Biochemist: The target is a DUF309 domain-containing protein from the Rhizobium/Agrobacterium group: MPVDATIGSEEFLWGEDLFNHGYYWEAHEAWEGIWHISDKGSEIRAVLKGLILLSAAGVKIREGKRAAAMRHAGRAAGLFRNLADGQRHHFERALDIRLDMLAERAETTAAAPPALLGASRGRPEPVFEFILGSELAPPFT

The starting minibinder is: MSSPEDEEDREFDALHRLMREIVAIVKSTTDADAARELKASFQQLRREQQAKNGSPWFQPLFQLISRYMDRRLKSLSEQEVEQARGARRGGR

Every structure and every effect on binding here comes from computation, not experiment.

Do the binder swaps Lys27→Glu and Arg71→Gly together disrupt association with the target?

Structural biologist: Yes, predicted association is severely disrupted. In the starting design, Lys27 on helix 1 forms a salt bridge with target Glu11, while Arg71 on helix 3 bridges to target Asp17 and lies against Leu13. The variant has no reliable pose. Losing two positive charges facing acidic residues is a plausible cause, but I can't divide the blame.

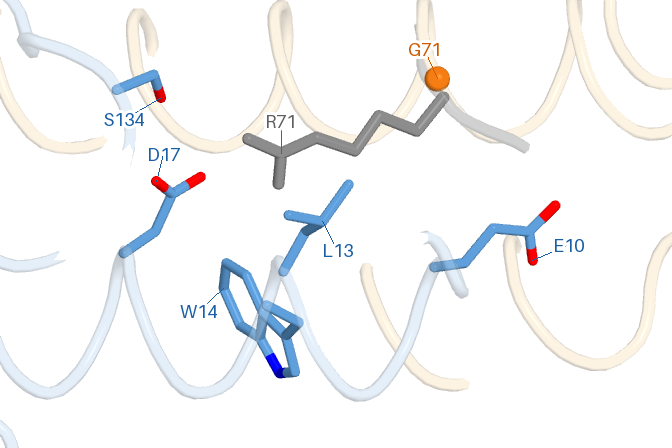
Arg71→Gly overlaid on the earlier pose near target Leu13 and Asp17, with the old side chain gray, the new one orange and target residues blue. Throughout, dashed lines are the polar contacts of just the one model drawn; a bond that most other predictions lack is treated as absent in the text.

Biochemist: What is the expected outcome of Asp6→Glu with Glu8→Arg?

Structural biologist: Binding is likely impaired relative to the incumbent. Both sit on helix 1, where position 6 makes no lasting contact either way. Glu8's salt bridge to target Arg123 disappears, as does neighboring Asp9's. The new arginine may repel Arg123, though this design doesn't isolate it.

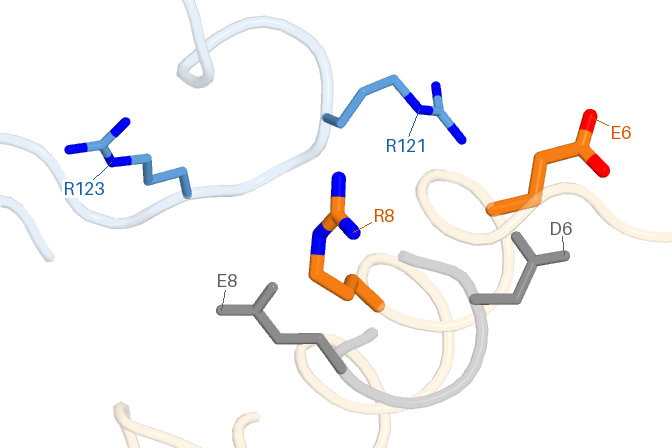
Glu8→Arg and Asp6→Glu with target Arg121 and Arg123.

Biochemist: Would you keep Leu64→His or drop it?

Structural biologist: Drop it; predicted binding suffers badly. Leu64 on helix 3 nestles among target Trp14, Asp17, His21 and Tyr23. With histidine, no dependable pose emerges. A flat, polar ring probably fits this largely aromatic patch poorly.

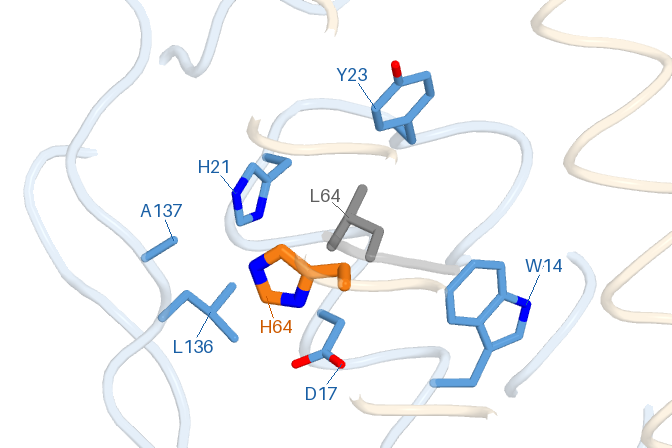
Leu64→His overlaid on the earlier pose, with target Trp14, Asp17, His21 and Tyr23.

Biochemist: Does Val23→Ile disrupt association?

Structural biologist: Yes, in the prediction it does. Either residue on helix 1 rests against target Trp14, but binder Tyr68 loses its hydrogen bond to target Glu11, and binder Arg67 leaves target Leu136. The extra carbon may nudge the helices out of position.

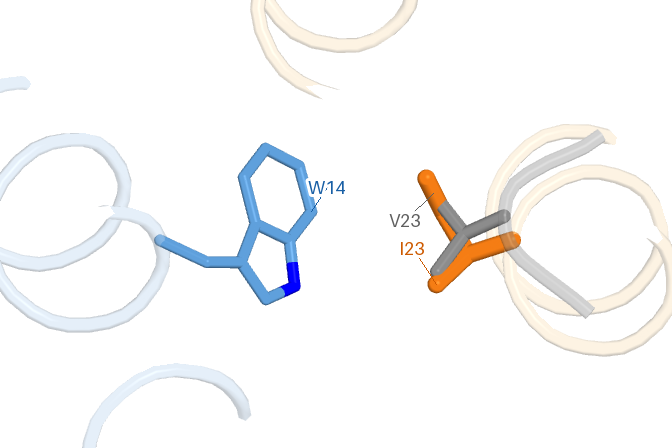
Val23→Ile beside target Trp14.

Biochemist: How is Pro56→Gln expected to compare with the incumbent?

Structural biologist: Binding is likely impaired. Neither residue at this loop position holds a contact with the target, so any explanation is indirect. Binder Trp57 loses its packing with target Pro124, and binder Glu8 its packing with Arg123. Proline's rigidity may help position Trp57.

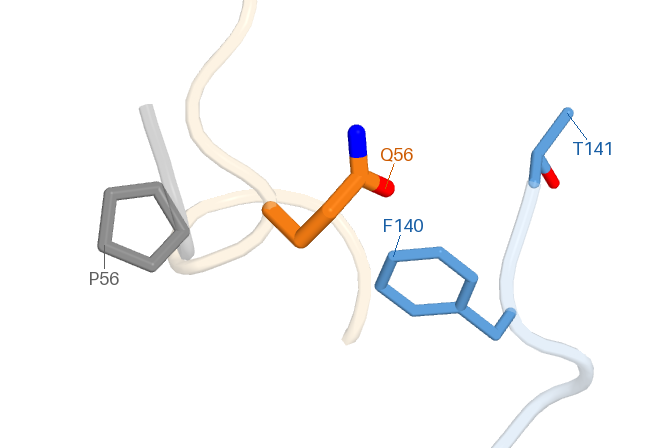
Pro56→Gln near target Phe140 and Thr141, with the old binder overlaid on the new pose.

Biochemist: Keep or drop His16→Arg with Leu64→Ile?

Structural biologist: Keep it; predicted binding improves, and this becomes the incumbent. On helix 1, Arg16 still lies against target Tyr23 and replaces histidine's hydrogen bond to Glu26 with a salt bridge. Ile64 trades target Tyr23 for Leu18 while retaining Trp14, Asp17 and His21. Binder Met19 also gains contact with Trp14. Charge pairing, better hydrophobic fit or both could be responsible.

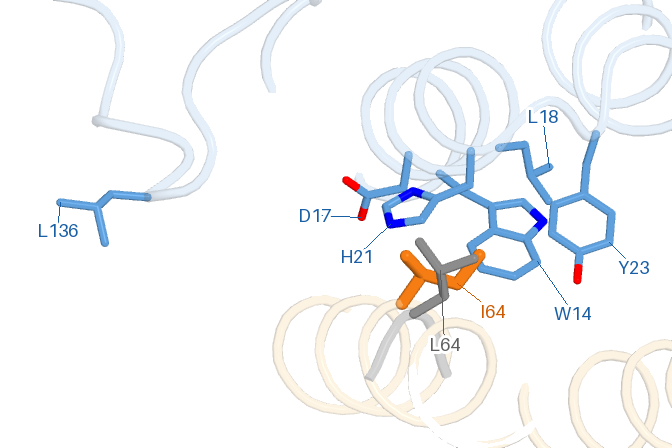
Leu64→Ile among target Trp14, Asp17, Leu18, His21 and Tyr23.

Biochemist: Does Glu8→Arg with Arg72→Gln disrupt association?

Structural biologist: Yes, modelled association is disrupted. Position 8 gives up its salt bridge to target Arg123 and merely grazes Ala119. On helix 3, Arg72's packing and salt bridge with target Glu10 give way to a backbone hydrogen bond. Two charge pairs go at once, so either swap could matter.

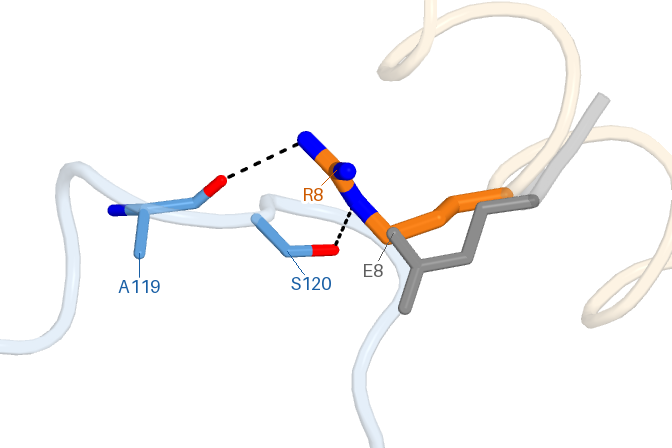
Glu8→Arg near target Ala119 and Ser120, with the old binder overlaid on the new pose.

Biochemist: What outcome do you expect for Lys27→Met?

Structural biologist: Binding is likely impaired relative to the incumbent. Methionine still reaches target Glu11 but cannot form lysine's salt bridge. Since the two are similar in length, the charge seems to be what counts.

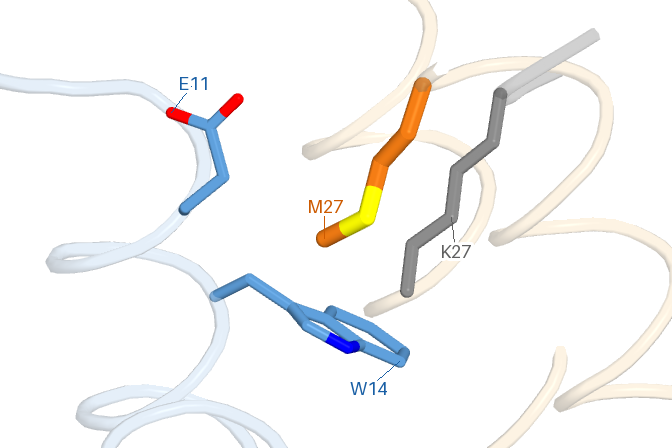
Lys27→Met with target Glu11 and Trp14.

Biochemist: Would you keep Ile65→Val?

Structural biologist: Either way; predicted binding hardly shifts, so the incumbent stays. Ile65 on helix 3 only brushes target Trp14. Valine packs against it, but binder Met19 loses contact with target Trp14 and Glu26, which may cancel any benefit.

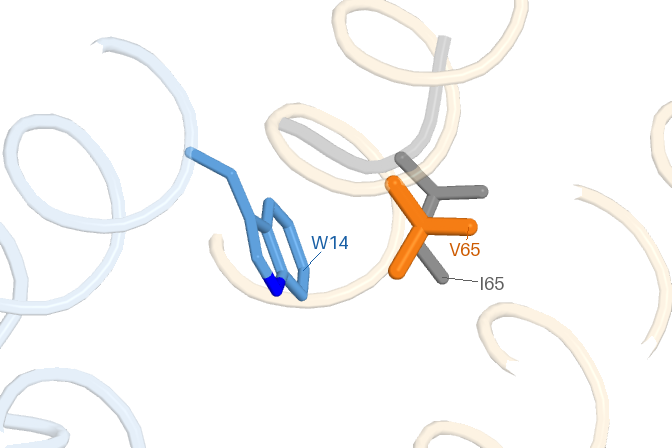
Ile65→Val beside target Trp14.

Biochemist: Does Arg71→Glu disrupt association?

Structural biologist: Yes, predicted association is heavily disrupted. The contacts with target Leu13 and Asp17 vanish, and binder Arg67 stops packing against Asp17 too. Glutamate probably repels the aspartate that arginine attracted. New salt bridges from binder Asp6 and Asp9 to target Arg121 don't compensate.

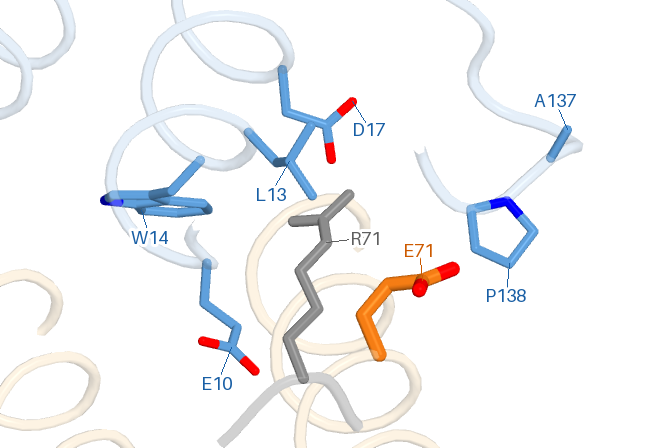
Arg71→Glu with target Glu10, Leu13, Trp14 and Asp17.

Biochemist: What is the expected outcome of Arg20→His?

Structural biologist: Binding is likely improved, making this the incumbent. Arg20 on helix 1 forms a salt bridge with target Glu26, whereas histidine hydrogen-bonds to it and packs against it. Binder Arg16 already pairs with that glutamate, so a compact, largely neutral partner may suit it better than a second arginine.

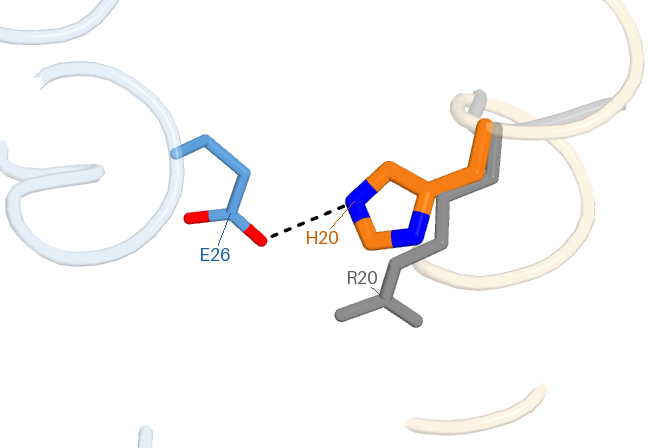
Arg20→His beside target Glu26.

Biochemist: With His20 in place, keep or drop Arg71→Glu?

Structural biologist: Drop it; predicted binding suffers greatly. Here Arg71 bridges to both target Asp17 and Glu135 and touches Leu13. Glutamate only rests against target Glu10, and binder Ser75 loses its hydrogen bond to that residue. Again, a negative charge appears ill suited to these acidic surroundings.

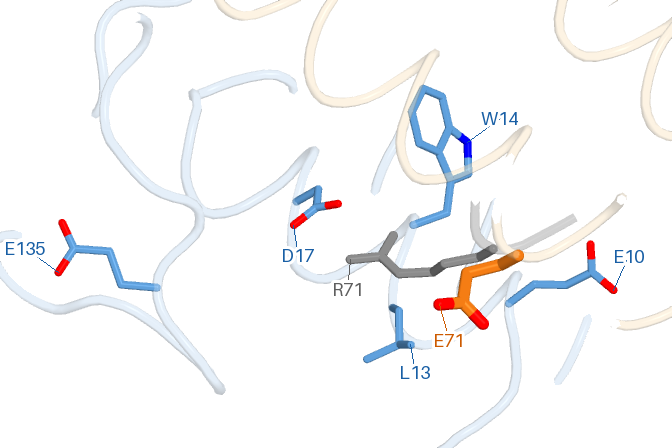
Arg71→Glu with target Glu10, Leu13, Asp17 and Glu135.

Biochemist: Does Phe12→Tyr disrupt association?

Structural biologist: Yes, computed association is weaker. Phe12 on helix 1 sits against target Tyr23, Arg123 and Pro124. Tyrosine keeps these and adds a hydrogen bond to the backbone of target Gly122, but binder Arg16 loses its own bond to that backbone. The hydroxyl may displace a better partner.

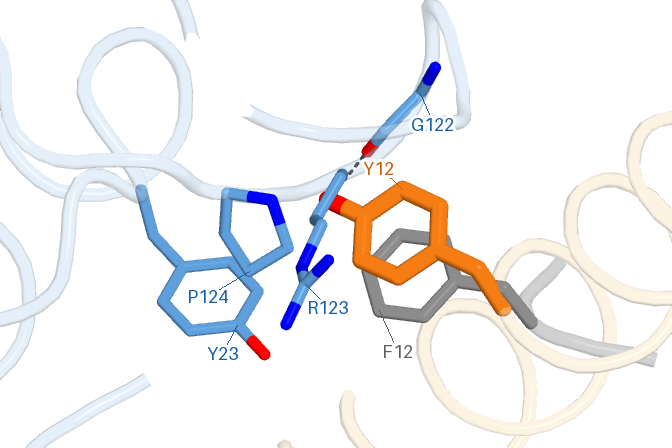
Phe12→Tyr with target Tyr23, Gly122, Arg123 and Pro124.

Biochemist: How should Asp9→Glu with Ile64→Leu compare with the incumbent?

Structural biologist: Binding is likely impaired. The longer acid on helix 1 switches its salt bridge from target Arg123 to Arg121. Leu64 loses target Leu18, although binder Met19 picks it up, and binder Tyr68 loses its contacts with target Glu10 and Glu11. Both swaps preserve chemistry, which points to geometry without singling out either.

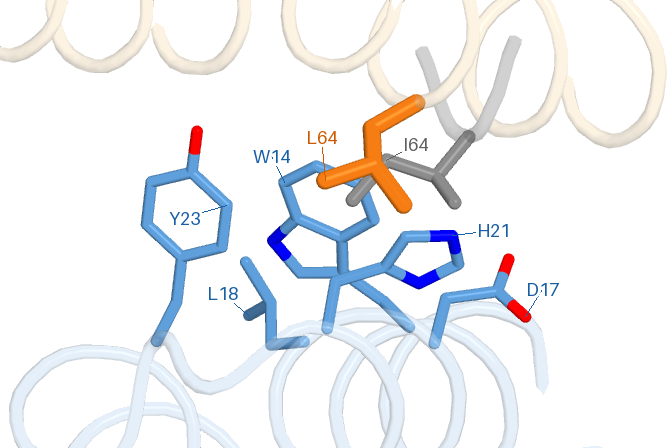
Ile64→Leu among target Trp14, Asp17, Leu18, His21 and Tyr23.

Biochemist: Would you keep Ile65→Leu or drop it?

Structural biologist: Keep it; predicted binding improves, so it is the new incumbent. Leucine settles against target Trp14, which isoleucine only skims, although binder Ile64 loses target Tyr23. Valine also reaches Trp14 without a gain, so that contact alone is no explanation. Leucine's shape or greater preference for helices may help.

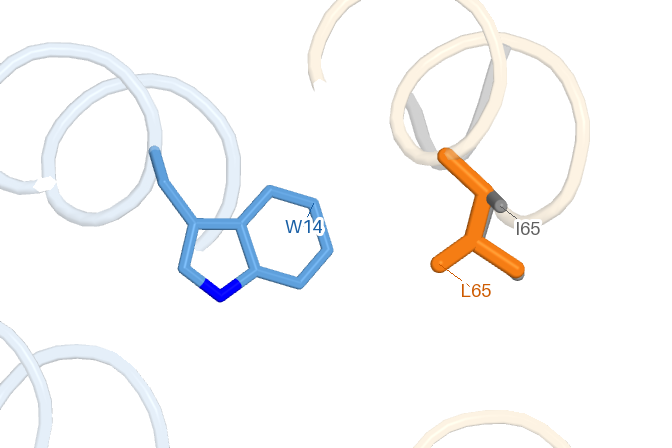
Ile65→Leu beside target Trp14.

Biochemist: Does Glu8→Gln disrupt association?

Structural biologist: No, predicted association is essentially unaffected, and the incumbent stays. A hydrogen bond to target Arg123 replaces the salt bridge and packing. A neutral polar partner seems sufficient here, perhaps because binder Asp9 still offers Arg123 a negative charge.

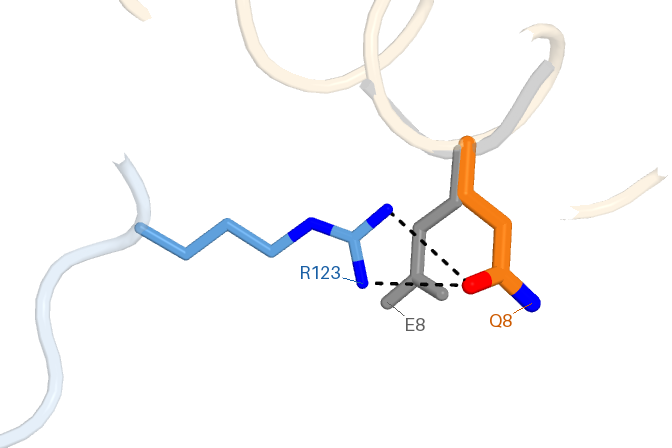
Glu8→Gln beside target Arg123.

Biochemist: What do you expect from Ile64→Leu alone?

Structural biologist: Binding is likely impaired relative to the incumbent. Leucine touches target Tyr23 instead of Leu18, and binder Met19 loses target Trp14. This isolates a preference for isoleucine, at least in this background, perhaps because its branching fits better toward Leu18.

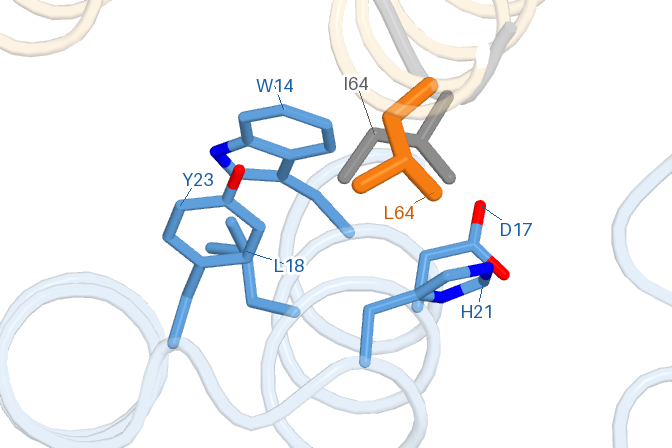
Ile64→Leu with target Trp14, Asp17, Leu18, His21 and Tyr23.

Biochemist: Which design is best overall?

Structural biologist: The one carrying His16→Arg, Arg20→His, Leu64→Ile and Ile65→Leu. It has a confidently modelled interface and is predicted to bind far better than the start: MSSPEDEEDREFDALRRLMHEIVAIVKSTTDADAARELKASFQQLRREQQAKNGSPWFQPLFQILSRYMDRRLKSLSEQEVEQARGARRGGR

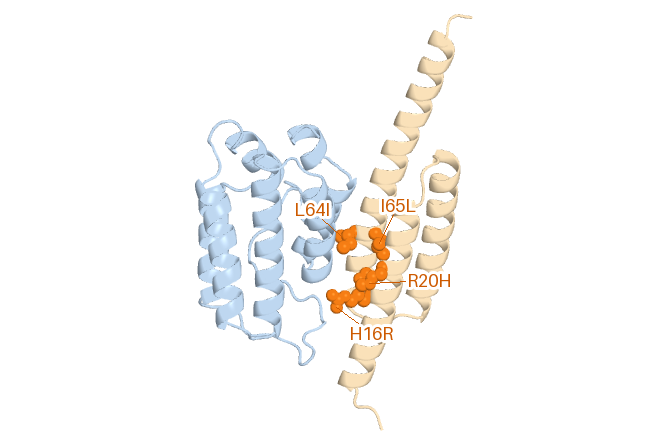
The whole final complex, with the target pale blue, the binder pale orange and side chains that differ from the start as orange spheres.

Biochemist: What does this target want from a binder?

Structural biologist: The predictions favor a closely fitted hydrophobic center around target Trp14, with Val23, Ile64 and Leu65 on the binder, joined by Met19 and Tyr68. Shape matters there, since moving or adding one methyl group can weaken predicted binding.

Around that center, they favor positive charges facing the target's acids: binder Arg71 at Asp17 and Lys27 at Glu11 have the clearest support. Arg67 at Asp17, Arg72 at Glu10 and Arg16 at Glu26 fit the pattern, though none is changed alone. More charge isn't always favored, as histidine outperforms arginine at binder position 20.

At the target's Arg123–Pro124 loop, the modelled interface uses the binder's aromatic Phe12 and Trp57, acidic Asp9, and either glutamate or glutamine at position 8, with Pro56 apparently giving indirect support.

On the binder, the predictions argue most strongly against glutamate at 71 and histidine at 64. They also disfavor methionine at 27, isoleucine at 23, leucine at 64, tyrosine at 12 and glutamine at 56. Arginine at 8 is suspect too, though it only appears alongside other swaps.